User: The target is a DUF6894 domain-containing protein from an Alphaproteobacteria bacterium.

Target sequence: MRLVTAHMPRYYFNLRGRDALLQDEHGIPLPDGESAWYQAVRSAREVIRADLQIGIGWDGQAIEIIDESGIRIDEVPLHEVAQVFL

Starting antibody Fv, numbered sequentially along each chain: VH: QVQLVQSGAEVKKPGASVKVSCKASGYTINDYDINWVRQAPGQGLEWMGWISLLNGRTNYAQKVQGRVTMTADTSTSTAYMDLRSLRSDDTAVYYCAREEFDDDEYSFGVIYVWGQGTTVTVSS VL: DIVMTQTPLSLSVTPGQPASISCKSSQSLQPSFGIIDLYWYLQKPGQPPQLLIYEASNRDSGVPDRFSGSGSGTDFTLKISRVEAEDVGIYYCMQDDYGRLTFGQGTKVEIK

Predicted complex (target, then binder):
């Protein structure tokens, strides 16, 4: 007897910087795009936390959410998350 | 310091709906998620879902999917949880919990601030 | 969803003695940028849960240093080096790995 298991698609979280894109080549298996968005917000917080002392602007920077087909399905602008730190 | 103040106790009959509010007061910084957690008498804690204040996105626990709607009014700093088609096993204390960052000089950890709880009793 | 299993479910401790509570997740809690979203709460009767530990091992402000958290992957532990009367209550672990929060069943700690 086999259980029917839900597919957990893999999501990739690229950091789009001012002049460069840092690609996530590993990804994380997550149940859906809402969970992916949640993780992207967490990733954005950590990027901002690492750079807080520098005080640089975040305009144009984002965590891009890429599904396993290579499509950007969503993004989290760092500027929006950074408002907690200002 | 942020405080979360919830609406008062409710008594409902099976089949009815209840809408619980959770208002932030005091010093408020940018928060992204408001979670709702309930606790039936003598039982453990059960997560119901969250709503993001960034864009209104929601994520609901499977047990209540289809019966719950979470909303927020950022102009009044108030979140709402509307639970429909009430059953006796929905009798519980309902808590809101809001993400806060630990505000120290070198790091920002995520912690939760909890409302006082709202007792909802569903009885015939 | 990730199932969190606490052991023991009840613990009776002589004052001044240590206590240890285990929390196991049904799948590994993967660090996000080095952060494990595992929390420990104490709930006293009639009160909302009170945060003790966040990020698996960080004490919240004002929490005495007799409380310590540790663990990674699927295995997490809360230790109280010397149990005091004010430590009585129900302890919960909670995970927040992908924003679908789940709690352990709770561990009731009593003084004997």
């Amino acid at each position: 007897m086999r259980l029917v298991t839900a597919h957990m698609p893999r999501y990739y979280f690229n950091l789009r910087g001012r002049d460069a894109l840092l690609q996530d080549e590993h990804g994380i298996p997550l149940p859906d795009g809402e969970s992916a968005w949640y993780q992207a917000v967490r990733s954005a917080r950590e990027v901002i936390r690492a750079d807080l002392q520098i005080g640089i602007g975040w305009d144009g920077q984002a965590i891009e959410i890429i599904d396993e087909s290579g499509i950007r399905i969503d993004e989290v602008p760092l500027h929006e998350v950074a408002q907690v730190f200002l | 310091q942020v405080q979360l103040v919830q609406s008062g106790a409710e008594v409902k009959k099976p089949g009815a709906s209840v809408k619980v509010s959770c208002k932030a007061s005091g010093y408020t910084i940018n928060d992204y998620d408001i979670n709702w957690v309930r606790q039936a008498p003598g039982q453990g804690l059960e997560w119901m879902g969250w709503i993001s204040l960034l864009n209104g996105r929601t994520n609901y626990a499977q047990k209540v999917q289809g019966r719950v709607t979470m909303t927020a009014d950022t102009s009044t700093s108030t979140a709402y949880m509307d639970l429909r088609s009430l059953r006796s096993d929905d009798t519980a204390v309902y808590y809101c919990a809001r993400e806060e960052f630990d505000d120290d000089e070198y790091s920002f950890g995520v912690i939760y601030v909890w409302g006082q709880g709202t007792t909802v009793t569903v009885s015939s | 969803d990730i199932v969190m299993t606490q052991t023991p479910l009840s613990l009776s401790v002589t004052p001044g003695q240590p206590a240890s509570i285990s929390c196991k997740s049904s799948q590994s809690l993967q660090p996000s940028f080095g952060i494990i979203d595992l929390y420990w709460y104490l709930q006293k009767p009639g009160q909302p849960p009170q945060l003790l530990i966040y990020e698996a091992s960080n004490r919240d402000s004002g929490v005495p240093d007799r409380f310590s958290g540790s663990g990674s992957g699927t295995d997490f532990t809360l230790k109280i080096s010397r149990v005091e009367a004010e430590d009585v209550g129900i302890y919960y672990c909670m995970q927040d790995d992908y924003g679908r929060l789940t709690f352990g069943q709770g561990t009731k700690v009593e003084i004997k």

Reply: All structures and binding effects discussed here are computed predictions, not experimental measurements.

User: The first trial is heavy N30G+D103E+V110T. What happens?

Reply: Heavy N30 grazes target V84, heavy V110 grazes target R45, and heavy D103 has no lasting contact. The substitutions are predicted to be harmless but bring no gain, so the parent sequence stays. None of the new residues holds a contact, and heavy F108 replaces heavy F101 against target R45.

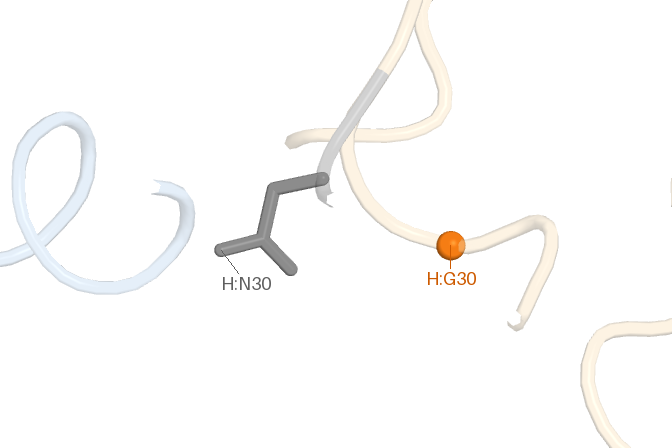
Heavy N30G, with the old binder overlaid on the new pose: old side chains are gray, new ones orange and target residues blue, though none is near enough to appear here. Dashes in these pictures mark polar contacts in a single prediction; only those that persist from model to model count as bonds in the text.

User: What about heavy S107P with light Y39S+Y98H?

Reply: Light Y98 rests against target L30, P31 and S35, while heavy S107 and light Y39 only brush target R49 and R42, respectively. The predicted effect is negative, and no reliable complex emerges. Histidine may cover the target loop less well than tyrosine, but the other substitutions could also contribute.

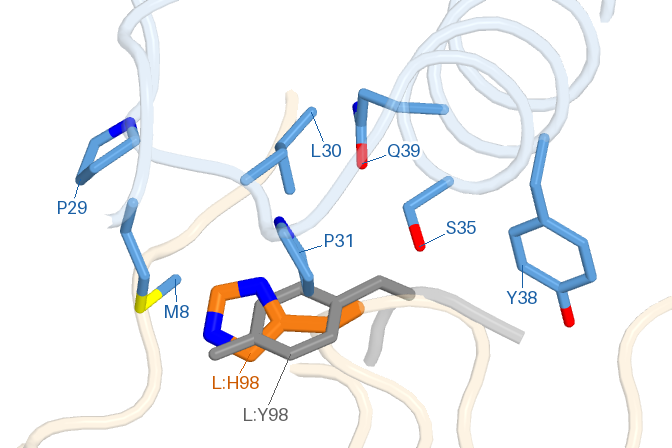
Light Y98H near target L30, P31 and S35.

User: And heavy F101L with light Y98N?

Reply: Heavy F101 lies against target R45 and V84, and light Y98 covers the patch around target P31. This pair is strongly disfavored by the calculation, which cannot place the antibody with confidence. Removing both aromatic rings probably costs contact surface, though their shares cannot be separated.

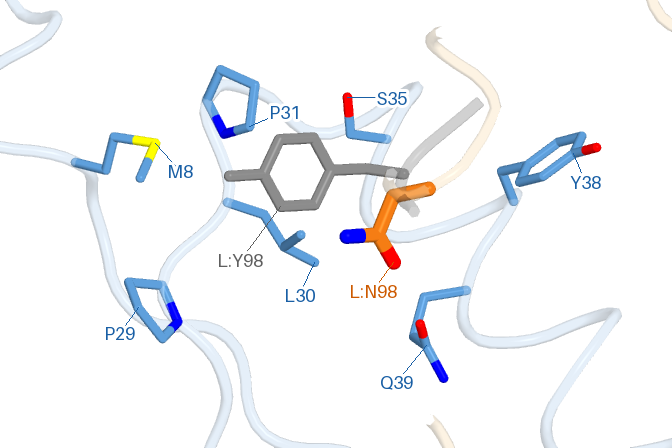
Light Y98N beside target L30, P31 and S35.

User: How does heavy N55T fare alone?

Reply: Heavy N55 makes only glancing contact with target W37. The substitution is expected to hurt badly, and the binding mode becomes uncertain. So faint a contact does not explain this; perhaps the branched threonine disturbs the shape of CDR-H2.

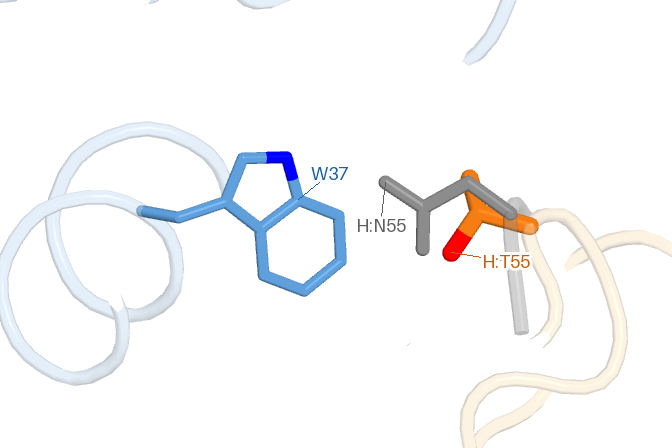
Heavy N55T overlaid on the parent pose, with target W37.

User: What does heavy R57D+T58R with light D97K do?

Reply: Heavy R57 forms salt bridges with target E34 and D74 and leans on target W37. Heavy T58 skims target E34, and light D97 skims target Q39. The predicted effect is strongly negative, with no dependable structure. Aspartate at heavy 57 would face acidic partners, making repulsion plausible, but all three substitutions alter charge.

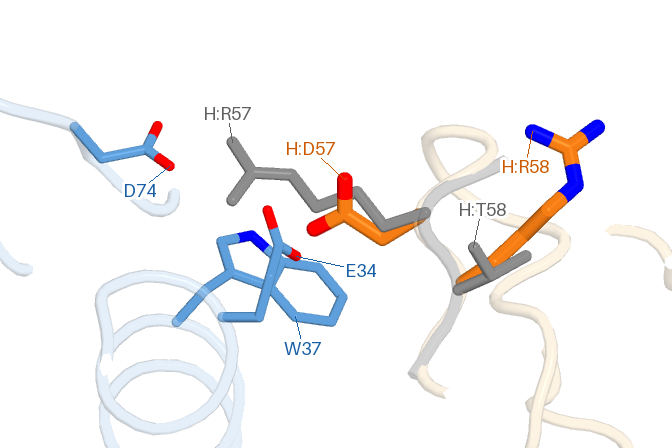
Heavy R57D+T58R overlaid on the parent pose, with target E34, W37 and D74.

User: What about heavy D33S+L54G?

Reply: Heavy D33 sits against target Y38, and heavy L54 against target W37. The pair is predicted to be very harmful, and its contacts cannot be assigned. Glycine removes the nonpolar side chain beside the tryptophan, a likely cost, although the serine's part is unknown.

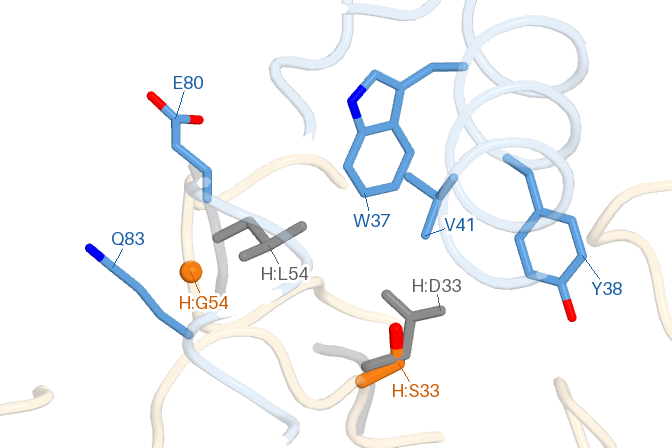
Heavy D33S+L54G near target W37, Y38 and V41.

User: And heavy Y32K+L54H with light F33G?

Reply: Heavy Y32 contacts target V81 and V84 and hydrogen-bonds to the V81 backbone. Heavy L54 meets target W37, while light F33 lies along target S43 and E46. The calculation strongly disfavors this trial and finds no convincing arrangement. Losing hydrophobic packing on both chains at once may be the cause.

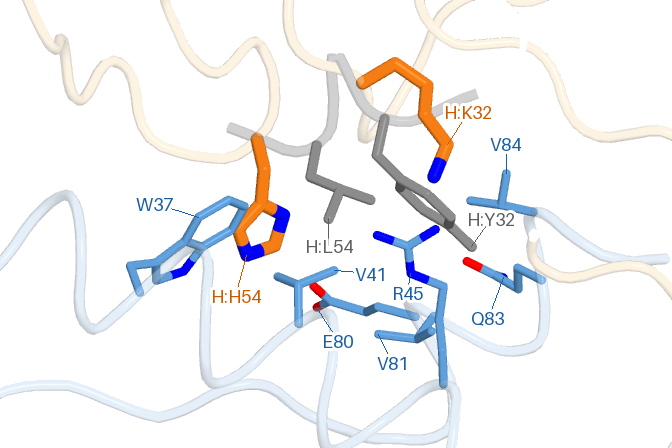
Heavy Y32K+L54H with target W37, V41, V81 and V84.

User: What follows from heavy S52H+Y112S with light G99S?

Reply: Heavy S52 sits against target W37. Heavy Y112 brushes target Y38 and R42, and light G99 also grazes that tyrosine. The combination is expected to hurt greatly, leaving the complex unresolved. Histidine may crowd the tryptophan, though the other substitutions could distort their own loops.

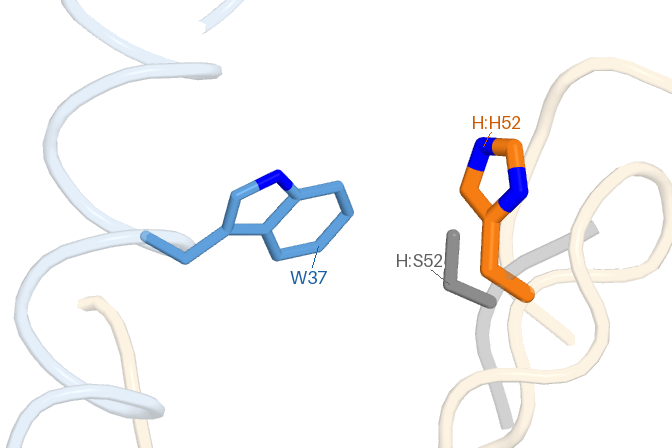
Heavy S52H overlaid on the parent pose, next to target W37.

User: How about heavy E99D?

Reply: Heavy E99, in CDR-H3, forms a salt bridge with target R45. The predicted effect is negative, and the variant's placement is uncertain. Aspartate keeps the charge but is one carbon shorter, which suggests that reach or local geometry matters here.

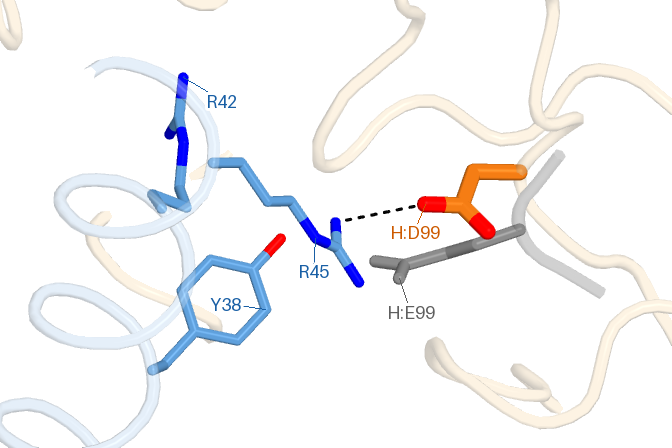
Heavy E99D with target Y38, R42 and R45.

User: What of heavy Y32W+S52A with light F33Y?

Reply: Heavy Y32 touches target V81 and V84, heavy S52 touches target W37, and light F33 touches target S43 and E46. This set is disfavored by the calculation, and no trustworthy contacts emerge. The larger aromatic side chains might fit poorly, or the serine hydroxyl might be missed.

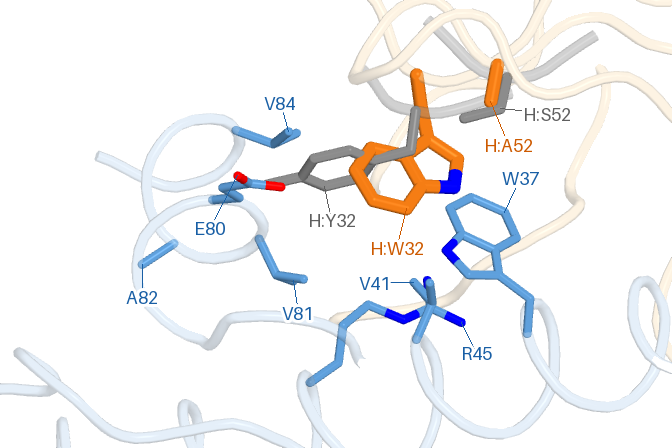
Heavy Y32W+S52A near target W37, V81 and V84.

User: What does heavy D33F do?

Reply: Heavy D33, in CDR-H1, lies against target Y38. The predicted effect is strongly positive, and this variant becomes the parent sequence. The phenylalanine contacts target W37, Y38 and V41, while heavy F101 gains contact with target R49. W37, Y38 and V41 form a largely hydrophobic patch on a target helix. An aromatic ring probably suits it much better than a carboxylate, which is costly to shield from water without a countercharge.

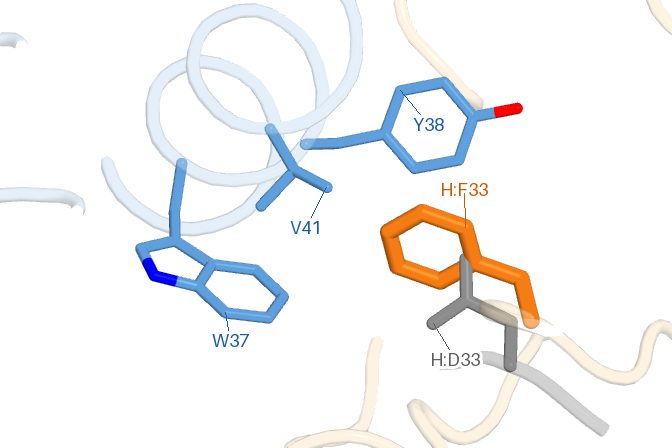
Heavy D33F with target W37, Y38 and V41.

User: On that parent, what about heavy T58I+F108L?

Reply: Heavy T58 grazes target E34, and heavy F108 rests on target R49. The predicted effect is neutral, so neither substitution is kept. Isoleucine still only grazes target E34, leucine shifts to target E46, and heavy Y32 adds contact with target V41 and F85. These rearrangements appear to balance out.

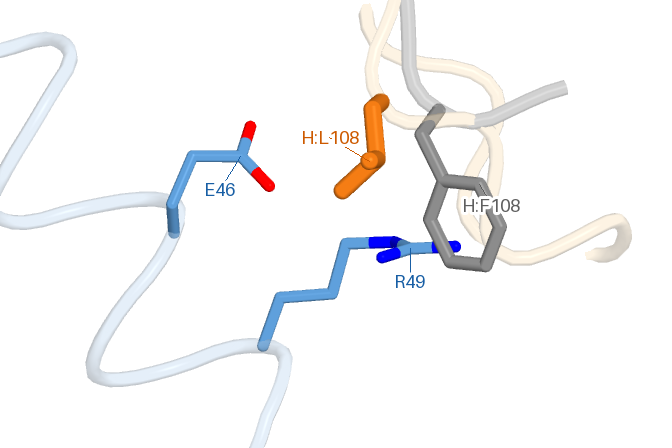
Heavy F108L with target E46 and R49.

User: And heavy L54P with light G99D?

Reply: Heavy L54 now touches target W37 and V41, while light G99 just reaches target Y38. The pair is predicted to be very harmful, and no clear binding mode remains. Proline could strain CDR-H2 and forfeit the leucine's packing, while aspartate could add unwelcome bulk and charge to CDR-L3.

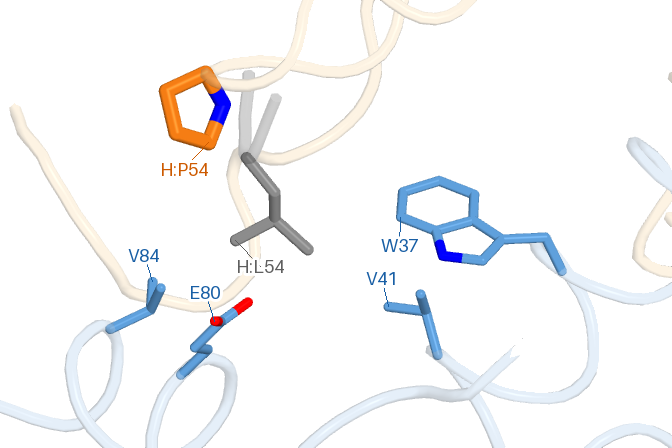
Heavy L54P overlaid on the parent pose, near target W37 and V41.

User: How does heavy R57T fare?

Reply: Heavy R57 still pairs with target E34 and D74 and lies against target W37. This lone substitution is strongly disfavored by the calculation, with no reliable structure to inspect. Threonine is short and neutral, so it presumably cannot bridge the acids or cover the ring. The earlier aspartate variant fits the same need for a long, positive side chain.

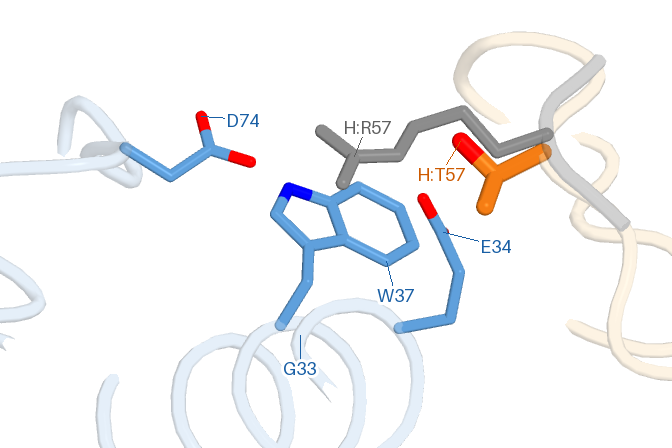
Heavy R57T overlaid on the parent pose, with target E34, W37 and D74.

User: What about light F33Y+D37E?

Reply: In CDR-L1, light F33 contacts target S43 and E46, and light D37 forms a salt bridge with target R42. The pair is expected to hurt, so the parent sequence stands. Tyrosine gains a hydrogen bond to target S43 but leaves E46, and glutamate keeps the salt bridge. Light Y98 trades target P31 for Q39, light D96 loses its backbone hydrogen bond with target R42, and heavy F101 leaves target R49. The longer side chains may nudge their neighbors out of position.

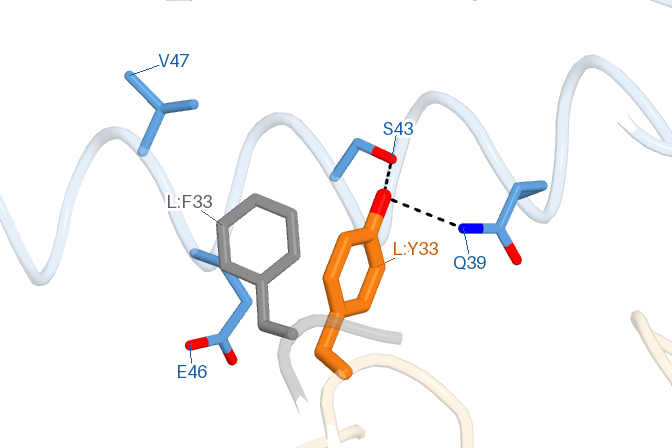
Light F33Y near target Q39, S43 and E46.

User: What happens with heavy I29K+F108L?

Reply: Heavy I29 brushes target V84, and heavy F108 lies against target R49. The pair is predicted to be helpful and joins the parent sequence. Lysine only skims target V84 and F85, leucine again moves to target E46, and light D97 gains a backbone hydrogen bond with target Q39. Heavy F108L brought no gain alongside T58I, which hints that the lysine contributes, but its faint contacts do not show how.

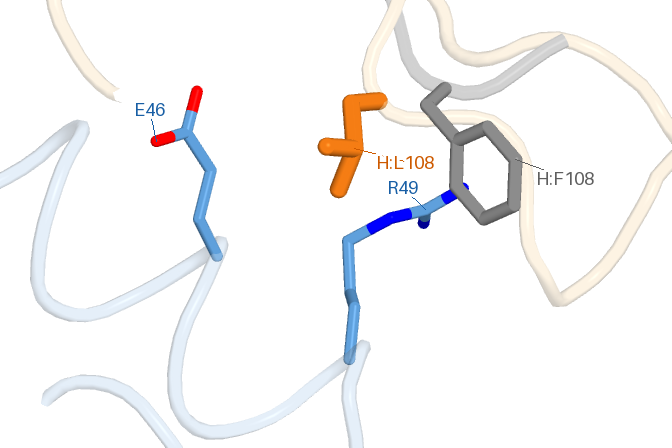
Heavy F108L beside target E46 and R49.

User: And heavy N30G+Y32L with light D96N?

Reply: Heavy N30 grazes target V84. Heavy Y32 contacts target V41, R45, V81, V84 and F85, with a hydrogen bond to the V81 backbone. Light D96 touches and hydrogen-bonds to target Y38, and meets target R42 through a salt bridge and a backbone hydrogen bond.

This trial is favored by the calculation and is carried forward. Heavy G30 makes a backbone-to-backbone hydrogen bond with target V84, the only residue heavy L32 still contacts. Light N96 keeps the hydrogen bonds but loses the salt bridge. Heavy L54, E99 and L108 gain packing with target V81, Y38 and R42, respectively. Heavy E99 gives up its salt bridge with target R45, and heavy S107 its backbone hydrogen bond with target R49.

Smaller side chains may let CDR-H1 settle closer to the target helix. However, heavy N30G also appeared in the neutral first trial, and no single substitution can take the credit.

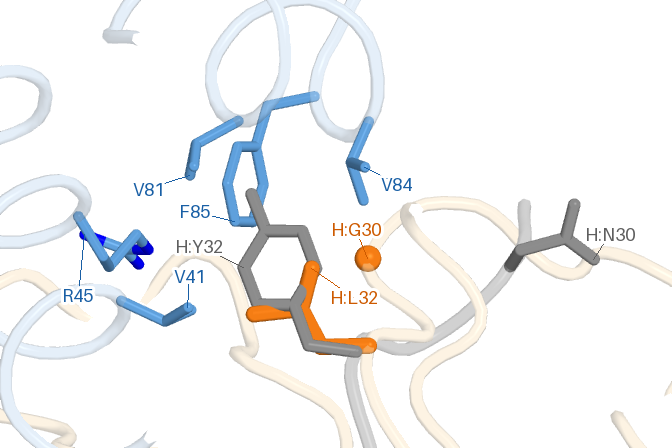
Heavy N30G+Y32L with target V41, R45, V81, V84 and F85.

User: Which design comes out best overall?

Reply: It carries heavy I29K+N30G+Y32L+D33F+F108L and light D96N. The calculation strongly favors it over the start and models its interface with confidence.

Final sequence: VH: QVQLVQSGAEVKKPGASVKVSCKASGYTKGDLFINWVRQAPGQGLEWMGWISLLNGRTNYAQKVQGRVTMTADTSTSTAYMDLRSLRSDDTAVYYCAREEFDDDEYSLGVIYVWGQGTTVTVSS VL: DIVMTQTPLSLSVTPGQPASISCKSSQSLQPSFGIIDLYWYLQKPGQPPQLLIYEASNRDSGVPDRFSGSGSGTDFTLKISRVEAEDVGIYYCMQNDYGRLTFGQGTKVEIK

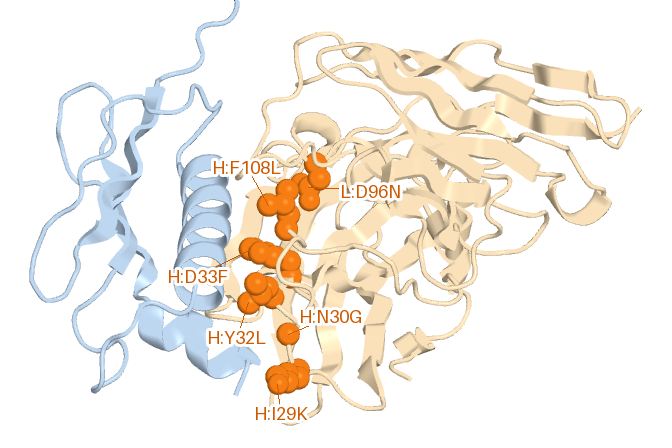
The whole final complex, with the target pale blue, the antibody pale orange and side chains that differ from the start as orange spheres.

User: What does this target want from a binder?

Reply: The predictions favor hydrophobic cover for target W37, Y38 and V41, most clearly phenylalanine at heavy 33, alongside heavy W50, L54 and the small S52. They also favor a long, positive side chain at heavy 57, where arginine reaches target E34 and D74.

In the best model, acidic light D37 pairs with target R42, and polar light N96 and heavy E99 hydrogen-bond to target Y38. Aromatic rings extend the interface: heavy F101 at target R45, light F33 at target S43 and E46, and light Y98 at target L30 and P31. Heavy G30 and L32 meet target V84, though they are favored only as part of a combination.

The predictions argue directly against heavy N55T, R57T and E99D. Less certainly, since other substitutions came with them, they discourage replacing heavy L54 or light Y98 and lengthening light F33 or D37. They do not require every salt bridge: those of light D96 and heavy E99 are absent from the best design.